A tyrosine on a helix of the target, a RiboL-PSP-HEPN domain-containing protein from Actinomycetes, was the landmark of this site, with several side chains of a 63-residue minibinder gathered around it. Every structure and effect described here was predicted, and none was measured.

Target sequence: MHTPQDVQDALDSDLAWRRVEMHTILDDARSARGPRQEALTRAGVALLYAHWEGYTKNALSLYVKFVSRRRLKLNELTPGFAGMAADSEVRRRQKLSNQRHRTALVQLLMDDSDSRLSIPSKEVNTQGNLNSDLCRELLETFGLDFEPFVTKTALIDYNLLRARNDIAHGRWASVRIDDYESLNSQVLTLIETVRNLVLTAVDNGGYRRAG

Starting binder: MEELYEEVVRRLDELGDFDEASIKEVLDELAQEYFEEHGGFDLSFFLRLYEASERVVEEYLSR

Backbone model:
Amino acid sequence: MHTPQDVQDALDSDLAWRRVEMHTILDDARSARGPRQEALTRAGVALLYAHWEGYTKNALSLYVKFVSRRRLKLNELTPGFAGMAADSEVRRRQKLSNQRHRTALVQLLMDDSDSRLSIPSKEVNTQGNLNSDLCRELLETFGLDFEPFVTKTALIDYNLLRARNDIAHGRWASVRIDDYESLNSQVLTLIETVRNLVLTAVDNGGYRRAG
Amino acid sequence: MEELYEEVVRRLDELGDFDEASIKEVLDELAQEYFEEHGGFDLSFFLRLYEASERVVEEYLSR
Repeated sequence: MHTPQDVQDALDSDLAWRRVEMHTILDDARSARGPRQEALTRAGVALLYAHWEGYTKNALSLYVKFVSRRRLKLNELTPGFAGMAADSEVRRRQKLSNQRHRTALVQLLMDDSDSRLSIPSKEVNTQGNLNSDLCRELLETFGLDFEPFVTKTALIDYNLLRARNDIAHGRWASVRIDDYESLNSQVLTLIETVRNLVLTAVDNGGYRRAG
Repeated sequence: MEELYEEVVRRLDELGDFDEASIKEVLDELAQEYFEEHGGFDLSFFLRLYEASERVVEEYLSR
């Protein structure tokens, strides 16, 4: 990820195939009747969650890769990115006990804050369960604003994550076609919101320390 | 009058706060009560709960 255009191209490429899949399954479910429609809508909800988690993880990973390619000094990065870079470097140098790790981390930040360190994209971990609390934690760590998602916590936690968990564990789930269509639209909005947050931060230098 | 919206507002009144954390707490309470009363997941209920939460945020947090 060298340029803002590279990030935009990658984000749009990832969105495109997900949009096609979401649309295809919705059309098939709308055309189906009875037990086939019910099976498609239940499967579709699980895939909608997968697209929410998958796009969010990929978008944030692309952002980390872009920021890492800036080769900024630790003192030029926001605290979240500086912490990720420094923590990764201490772990690369030597595996330490938690107490010794903390000491090494503070020493690096205090004494070598002009160091230019890479930031590993593997720090983006949705743990297979991207709830609203984890979403907030990830966004805030990357200096991205959670405000667009304040109204979305029930949608993320219940309509997507809990529904996926119940369906994946073989529990009964009632998913009417009209409700599935509504959820499809909401997930697309969630995904586009993540895309726009990342692109805005790329364009505005949101990864840079203020001041 | 929509039943879930009014119930969310009523519980927020009992808590004495309409902040983001209190809204989430009330939504989690209603979801837990749903699961205790029902043997399965019904997307219609949770979409209505989500819609109620959007209205509460718009009315009380956007100010």

That tyrosine, Tyr158, met Asp28, Ala31 and Phe35 from the binder's second helix, Phe41 from the following loop, and Phe46 from the third helix. The binder's loop paired its backbone with a target loop at Trp172 and Ser174, while its third helix ran from target Asp179 to Val150. All target residues named here are numbered above 100. Each design was made from the best one so far, called the template, and compared with it.

Lys24His, in the second helix, scored far below the starting template in the prediction. Lys24 had formed a salt bridge with target Asp157, and with histidine the binder could not be placed reliably. Losing the positive charge may have mattered in this setting, but there were no dependable new contacts to inspect.

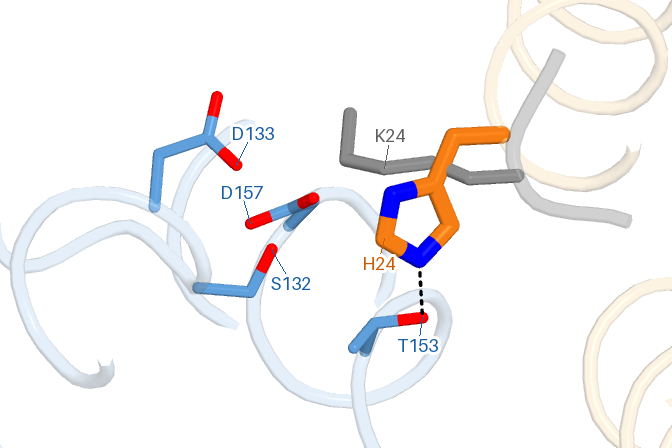
Lys24His, with the old side chain in gray, the new one in orange, and target Ser132, Asp133, Thr153 and Asp157 in blue. Dashes in these pictures mark polar contacts in a single prediction; a bond that most other predictions lack is treated as absent in the text.

With Phe41Val, in the loop, predicted binding was greatly reduced. Phe41 had rested against target Tyr158, Arg162, Ala163 and Ala173 while its backbone hydrogen-bonded to those of Trp172 and Ser174. The valine design found no trustworthy binding position, perhaps because a short, branched side chain could not fill the ring's space.

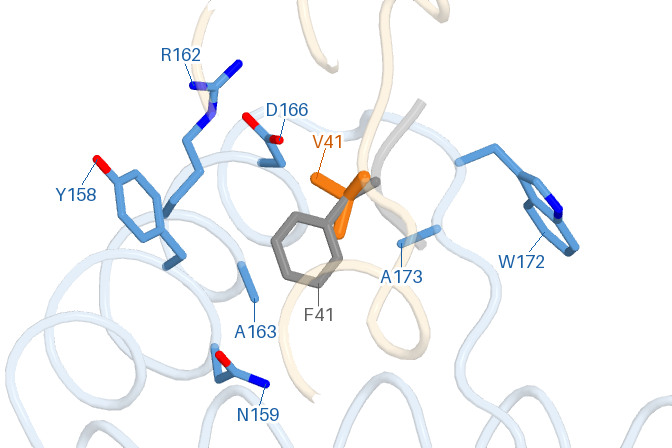
Phe41Val among target Tyr158, Arg162, Ala163 and Ala173.

Lys24Thr came out far behind in the prediction. Threonine, short and neutral, could not reproduce the salt bridge to target Asp157, and the binder's placement was again uncertain. The starting interface may have had too little support elsewhere to spare that pairing.

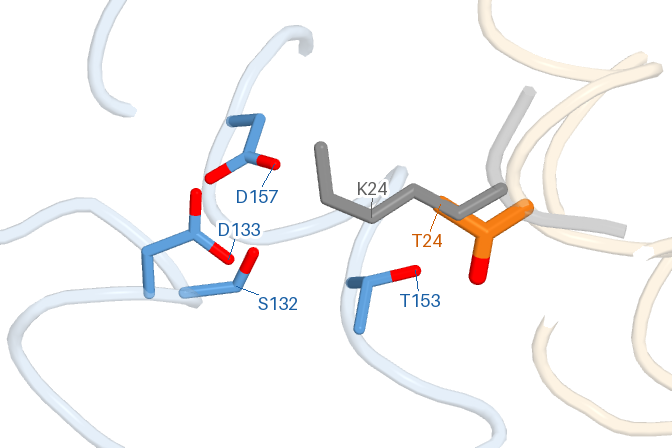
Lys24Thr near target Ser132, Asp133 and Asp157.

Tyr50Phe, in the third helix, made the modelled interaction stronger and became the template. The edit removed a hydroxyl and its hydrogen bonds to target Lys152 and Gln186, yet the ring still lay against both residues and Leu155. A polar group pays a price for leaving water, and those bonds may not have repaid it.

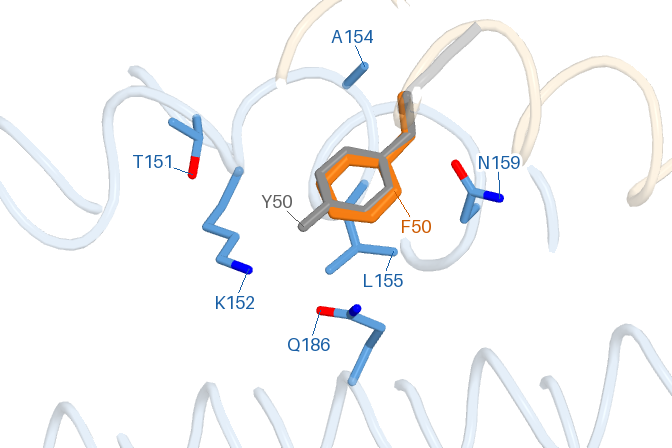
Tyr50Phe beside target Lys152, Leu155 and Gln186.

Glu20Leu, in the second helix, improved predicted binding and was carried forward. Glutamate had formed a salt bridge with target Arg136 and leaned on Val150, whereas leucine only grazed Val150. Elsewhere, binder Glu54 gained contact with target Thr151. Exposed salt bridges often contribute little, which might have made the loss affordable, but the contacts did not clearly explain the gain.

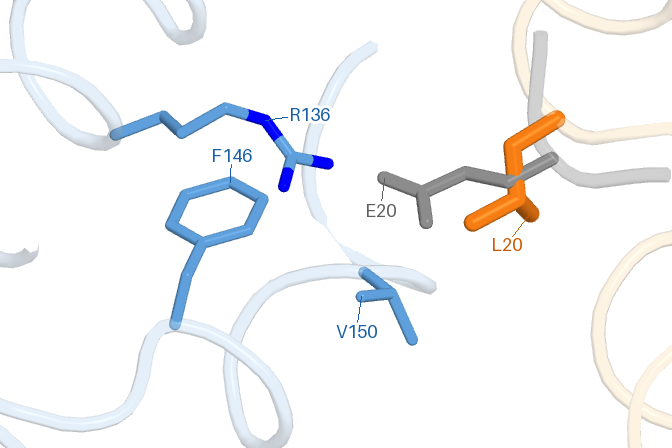
Glu20Leu near target Arg136, Phe146 and Val150.

Phe46Met+Leu47Phe, both in the third helix, left the binder less likely to bind, by the model. Met46 touched target Tyr158 and Asn159 but lacked the earlier backbone hydrogen bond to Asn159. Phe47 reached beyond Asp179, leucine's partner, to Ser182 and Leu183. Meanwhile binder Phe41 gained contact with target Asp166 and lost Tyr158, Arg162 and its backbone bond to Trp172. That disturbance of the loop may have outweighed the added packing, though neither edit could be blamed alone.

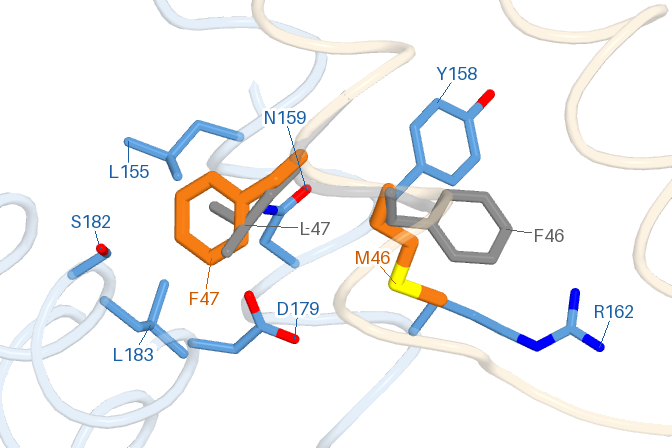
Phe46Met+Leu47Phe with target Tyr158, Asn159, Asp179, Ser182 and Leu183.

The loop edits Asp42Tyr+Leu43Thr weakened the modelled interaction. Tyr42 settled against target Ser174, which aspartate had hardly reached. Thr43 kept the backbone pairing and added hydrogen bonds to Ser174 and Asp179, but gave up leucine's packing against Asn159 and Leu183, and binder Ser44 lost its bond to Asp179. Polar contacts may have been a poor trade for nonpolar bulk, although the two edits were not separated.

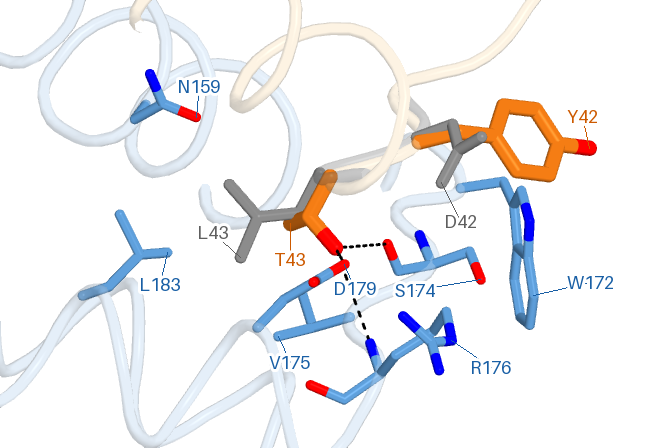
Asp42Tyr+Leu43Thr with target Asn159, Ser174, Asp179 and Leu183.

Phe46Asn sharply reduced predicted binding. Asparagine still touched target Tyr158, but the backbone bond to Asn159 was gone, and binder Phe41 again let go of Tyr158, Arg162 and Trp172. Since both designs that replaced Phe46 showed those losses, its ring plausibly braced the loop as well as covering the target's tyrosine.

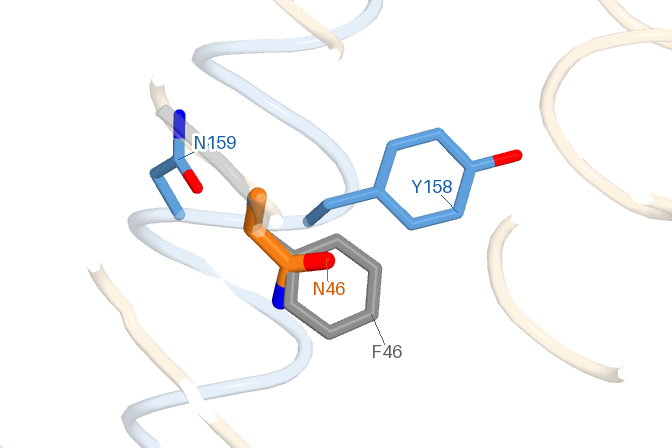
Phe46Asn beside target Tyr158 and Asn159.

Asp42Thr scored far below the template in the model. The residue itself merely exchanged a faint touch on target Ser174 for one on Trp172. Nearby, binder Phe35 lost target Arg162, and Phe41 lost Tyr158 and Ala163, while Leu20 and Lys24 picked up contacts elsewhere. The cost seemed indirect, possibly reflecting how this particular template shifted on the target.

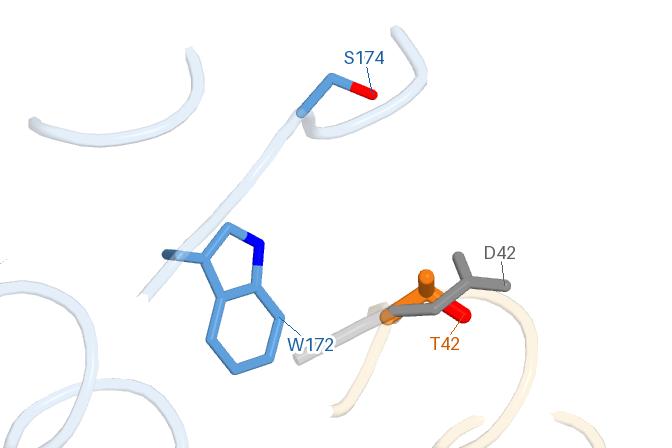
Asp42Thr near target Trp172 and Ser174.

After Ser44Asn+Leu61Lys, both in the third helix, predicted binding was essentially unchanged, and the template stayed. Asn44 preserved the hydrogen bond to target Asp179 and added packing there and against Arg176. Lys61 formed a salt bridge with target Glu147, which leucine had only brushed. These additions brought no clear net benefit, perhaps because water competed well for such polar groups.

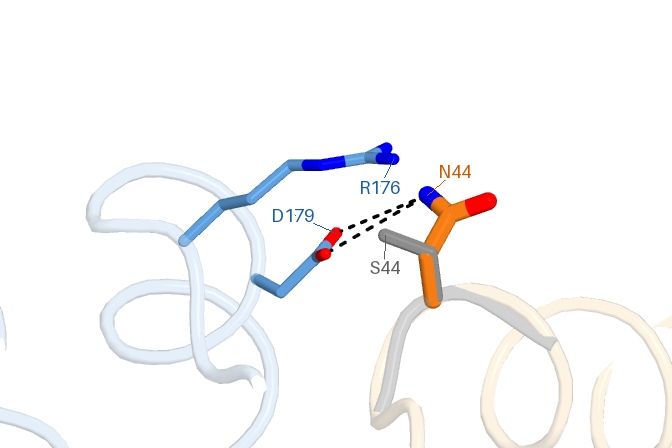
Ser44Asn beside target Arg176 and Asp179.

Val57Met came out about level in the prediction and was not kept. Valine, late in the third helix, had touched target Val150 and Thr151. Methionine retained only Thr151, which binder Glu54 no longer reached. This end of the interface appeared tolerant of either nonpolar shape.

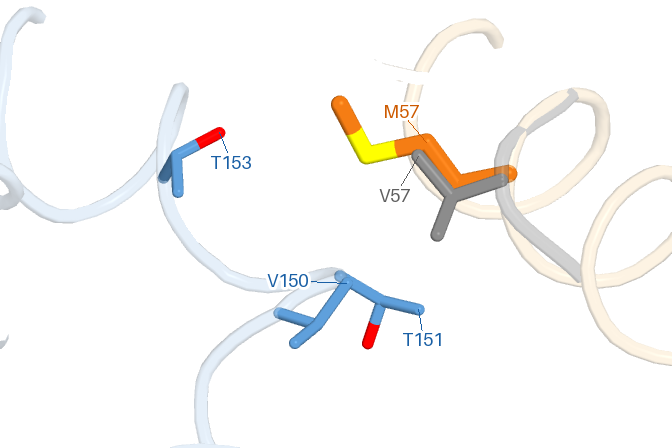
Val57Met near target Val150, Thr151 and Thr153.

With Phe41Trp, the modelled interaction got much weaker. Tryptophan hydrogen-bonded to the backbone of target Tyr158 and reached Asp166 and Val175, but no longer packed against Tyr158 or Arg162. Its backbone pairing with Trp172 and Ser174 vanished, as did binder Leu43's pairing with Ser174 and Ser44's bond to Asp179. The larger ring probably pried the two loops apart.

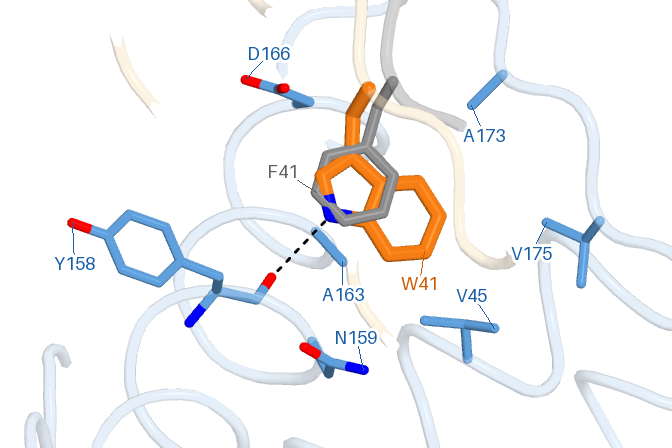
Phe41Trp among target Tyr158, Ala163, Asp166, Ala173 and Val175.

Lys24His+Leu47Phe came out ahead in the prediction, and both edits entered the template. Where Leu47 had touched only target Asp179, Phe47 also covered Leu155, Ser182 and Leu183. Binder Ser44 gained a backbone hydrogen bond to Asp179, although Leu43 lost Leu183 and Phe46 lost its bond to Asn159. His24 made no lasting contact, but Lys24 had by then only skimmed target Ser132, Asp133 and Asp157, which may explain why a previously costly edit was tolerated. The broader packing of Phe47, this time with Phe46 intact, was a plausible source of the gain, but the result belonged to the pair.

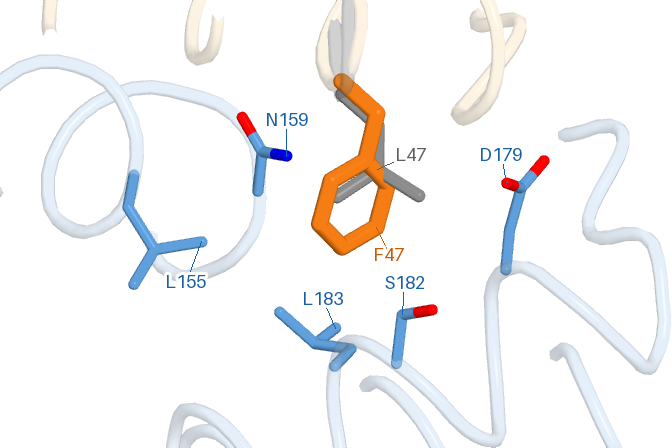
Leu47Phe with target Leu155, Asp179, Ser182 and Leu183.

Asp42Thr, applied to this new template, left predicted binding about the same and was not adopted. Threonine lay against target Trp172 and Ser174, where aspartate had scarcely met Ser174. Binder Phe35 and Phe41 lost target Arg162, and Phe41 also lost Tyr158, but Leu27 and Asp28 made new contacts with that tyrosine and Phe35 reached Arg171. Such compensation might explain why the same edit fared so differently on two templates.

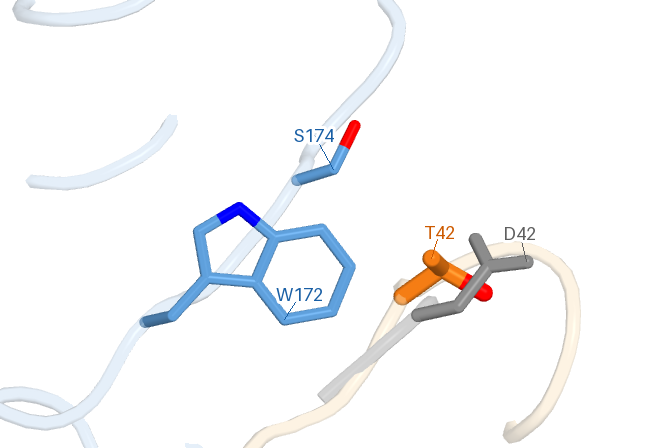
Asp42Thr beside target Trp172 and Ser174.

Phe41Tyr+Phe50Gly was far less likely to bind, by the model. Like tryptophan, Tyr41 hydrogen-bonded to the backbone of target Tyr158 and lost the pairing with Trp172 and Ser174. Gly50 had no side chain to cover Lys152, Leu155 and Gln186, and only grazed Ala154; glycine also tends to loosen helices. Binder Ser44 lost its bonds to target Asp179, and Phe47 lost Leu155. Either edit, or both, could have caused the drop.

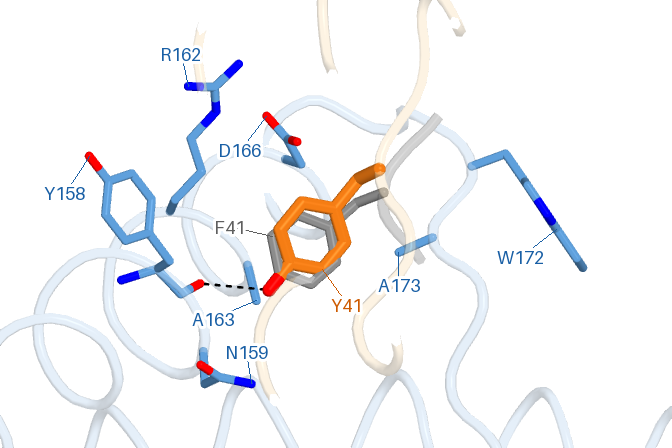
Phe41Tyr among target Tyr158, Arg162, Ala163, Trp172 and Ala173.

The best design overall carried Glu20Leu+Lys24His+Leu47Phe+Tyr50Phe. It scored far above the starting binder in the prediction, and its interface was modelled with confidence.

Final binder: MEELYEEVVRRLDELGDFDLASIHEVLDELAQEYFEEHGGFDLSFFFRLFEASERVVEEYLSR

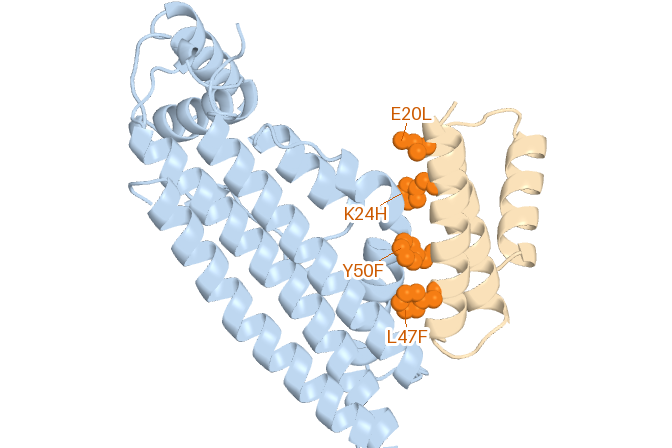
The whole final complex, with the target in pale blue, the binder in pale orange, and side chains that differ from the start as orange spheres.

The predictions favored a binder that surrounded target Tyr158 with nonpolar side chains, here Ala31, Phe35, Phe41 and Phe46, with Asp28 supplying a hydrogen bond. They also favored keeping the binder's loop paired, backbone to backbone, with target Trp172 and Ser174. Phenylalanine suited position 41 best of the residues tried, and the leading designs retained nonpolar Leu43 and a hydrogen-bonding residue at 44 facing target Asp179. Along the third helix, phenylalanines at 47 and 50 covered the patch around target Leu155, while Glu54 paired with Lys152. Position 57 accepted valine or methionine, and leucine was preferred to glutamate at 20.

The predictions argued against shrinking or enlarging Phe41, removing the ring at 46 and, on the weaker evidence of paired edits, placing threonine at 43 or glycine at 50. Edits at 24 and 42 depended on the rest of the binder. Extra hydrogen bonds and salt bridges were no dependable route to better predicted binding, especially when they came at the expense of ring packing or the pairing between the loops.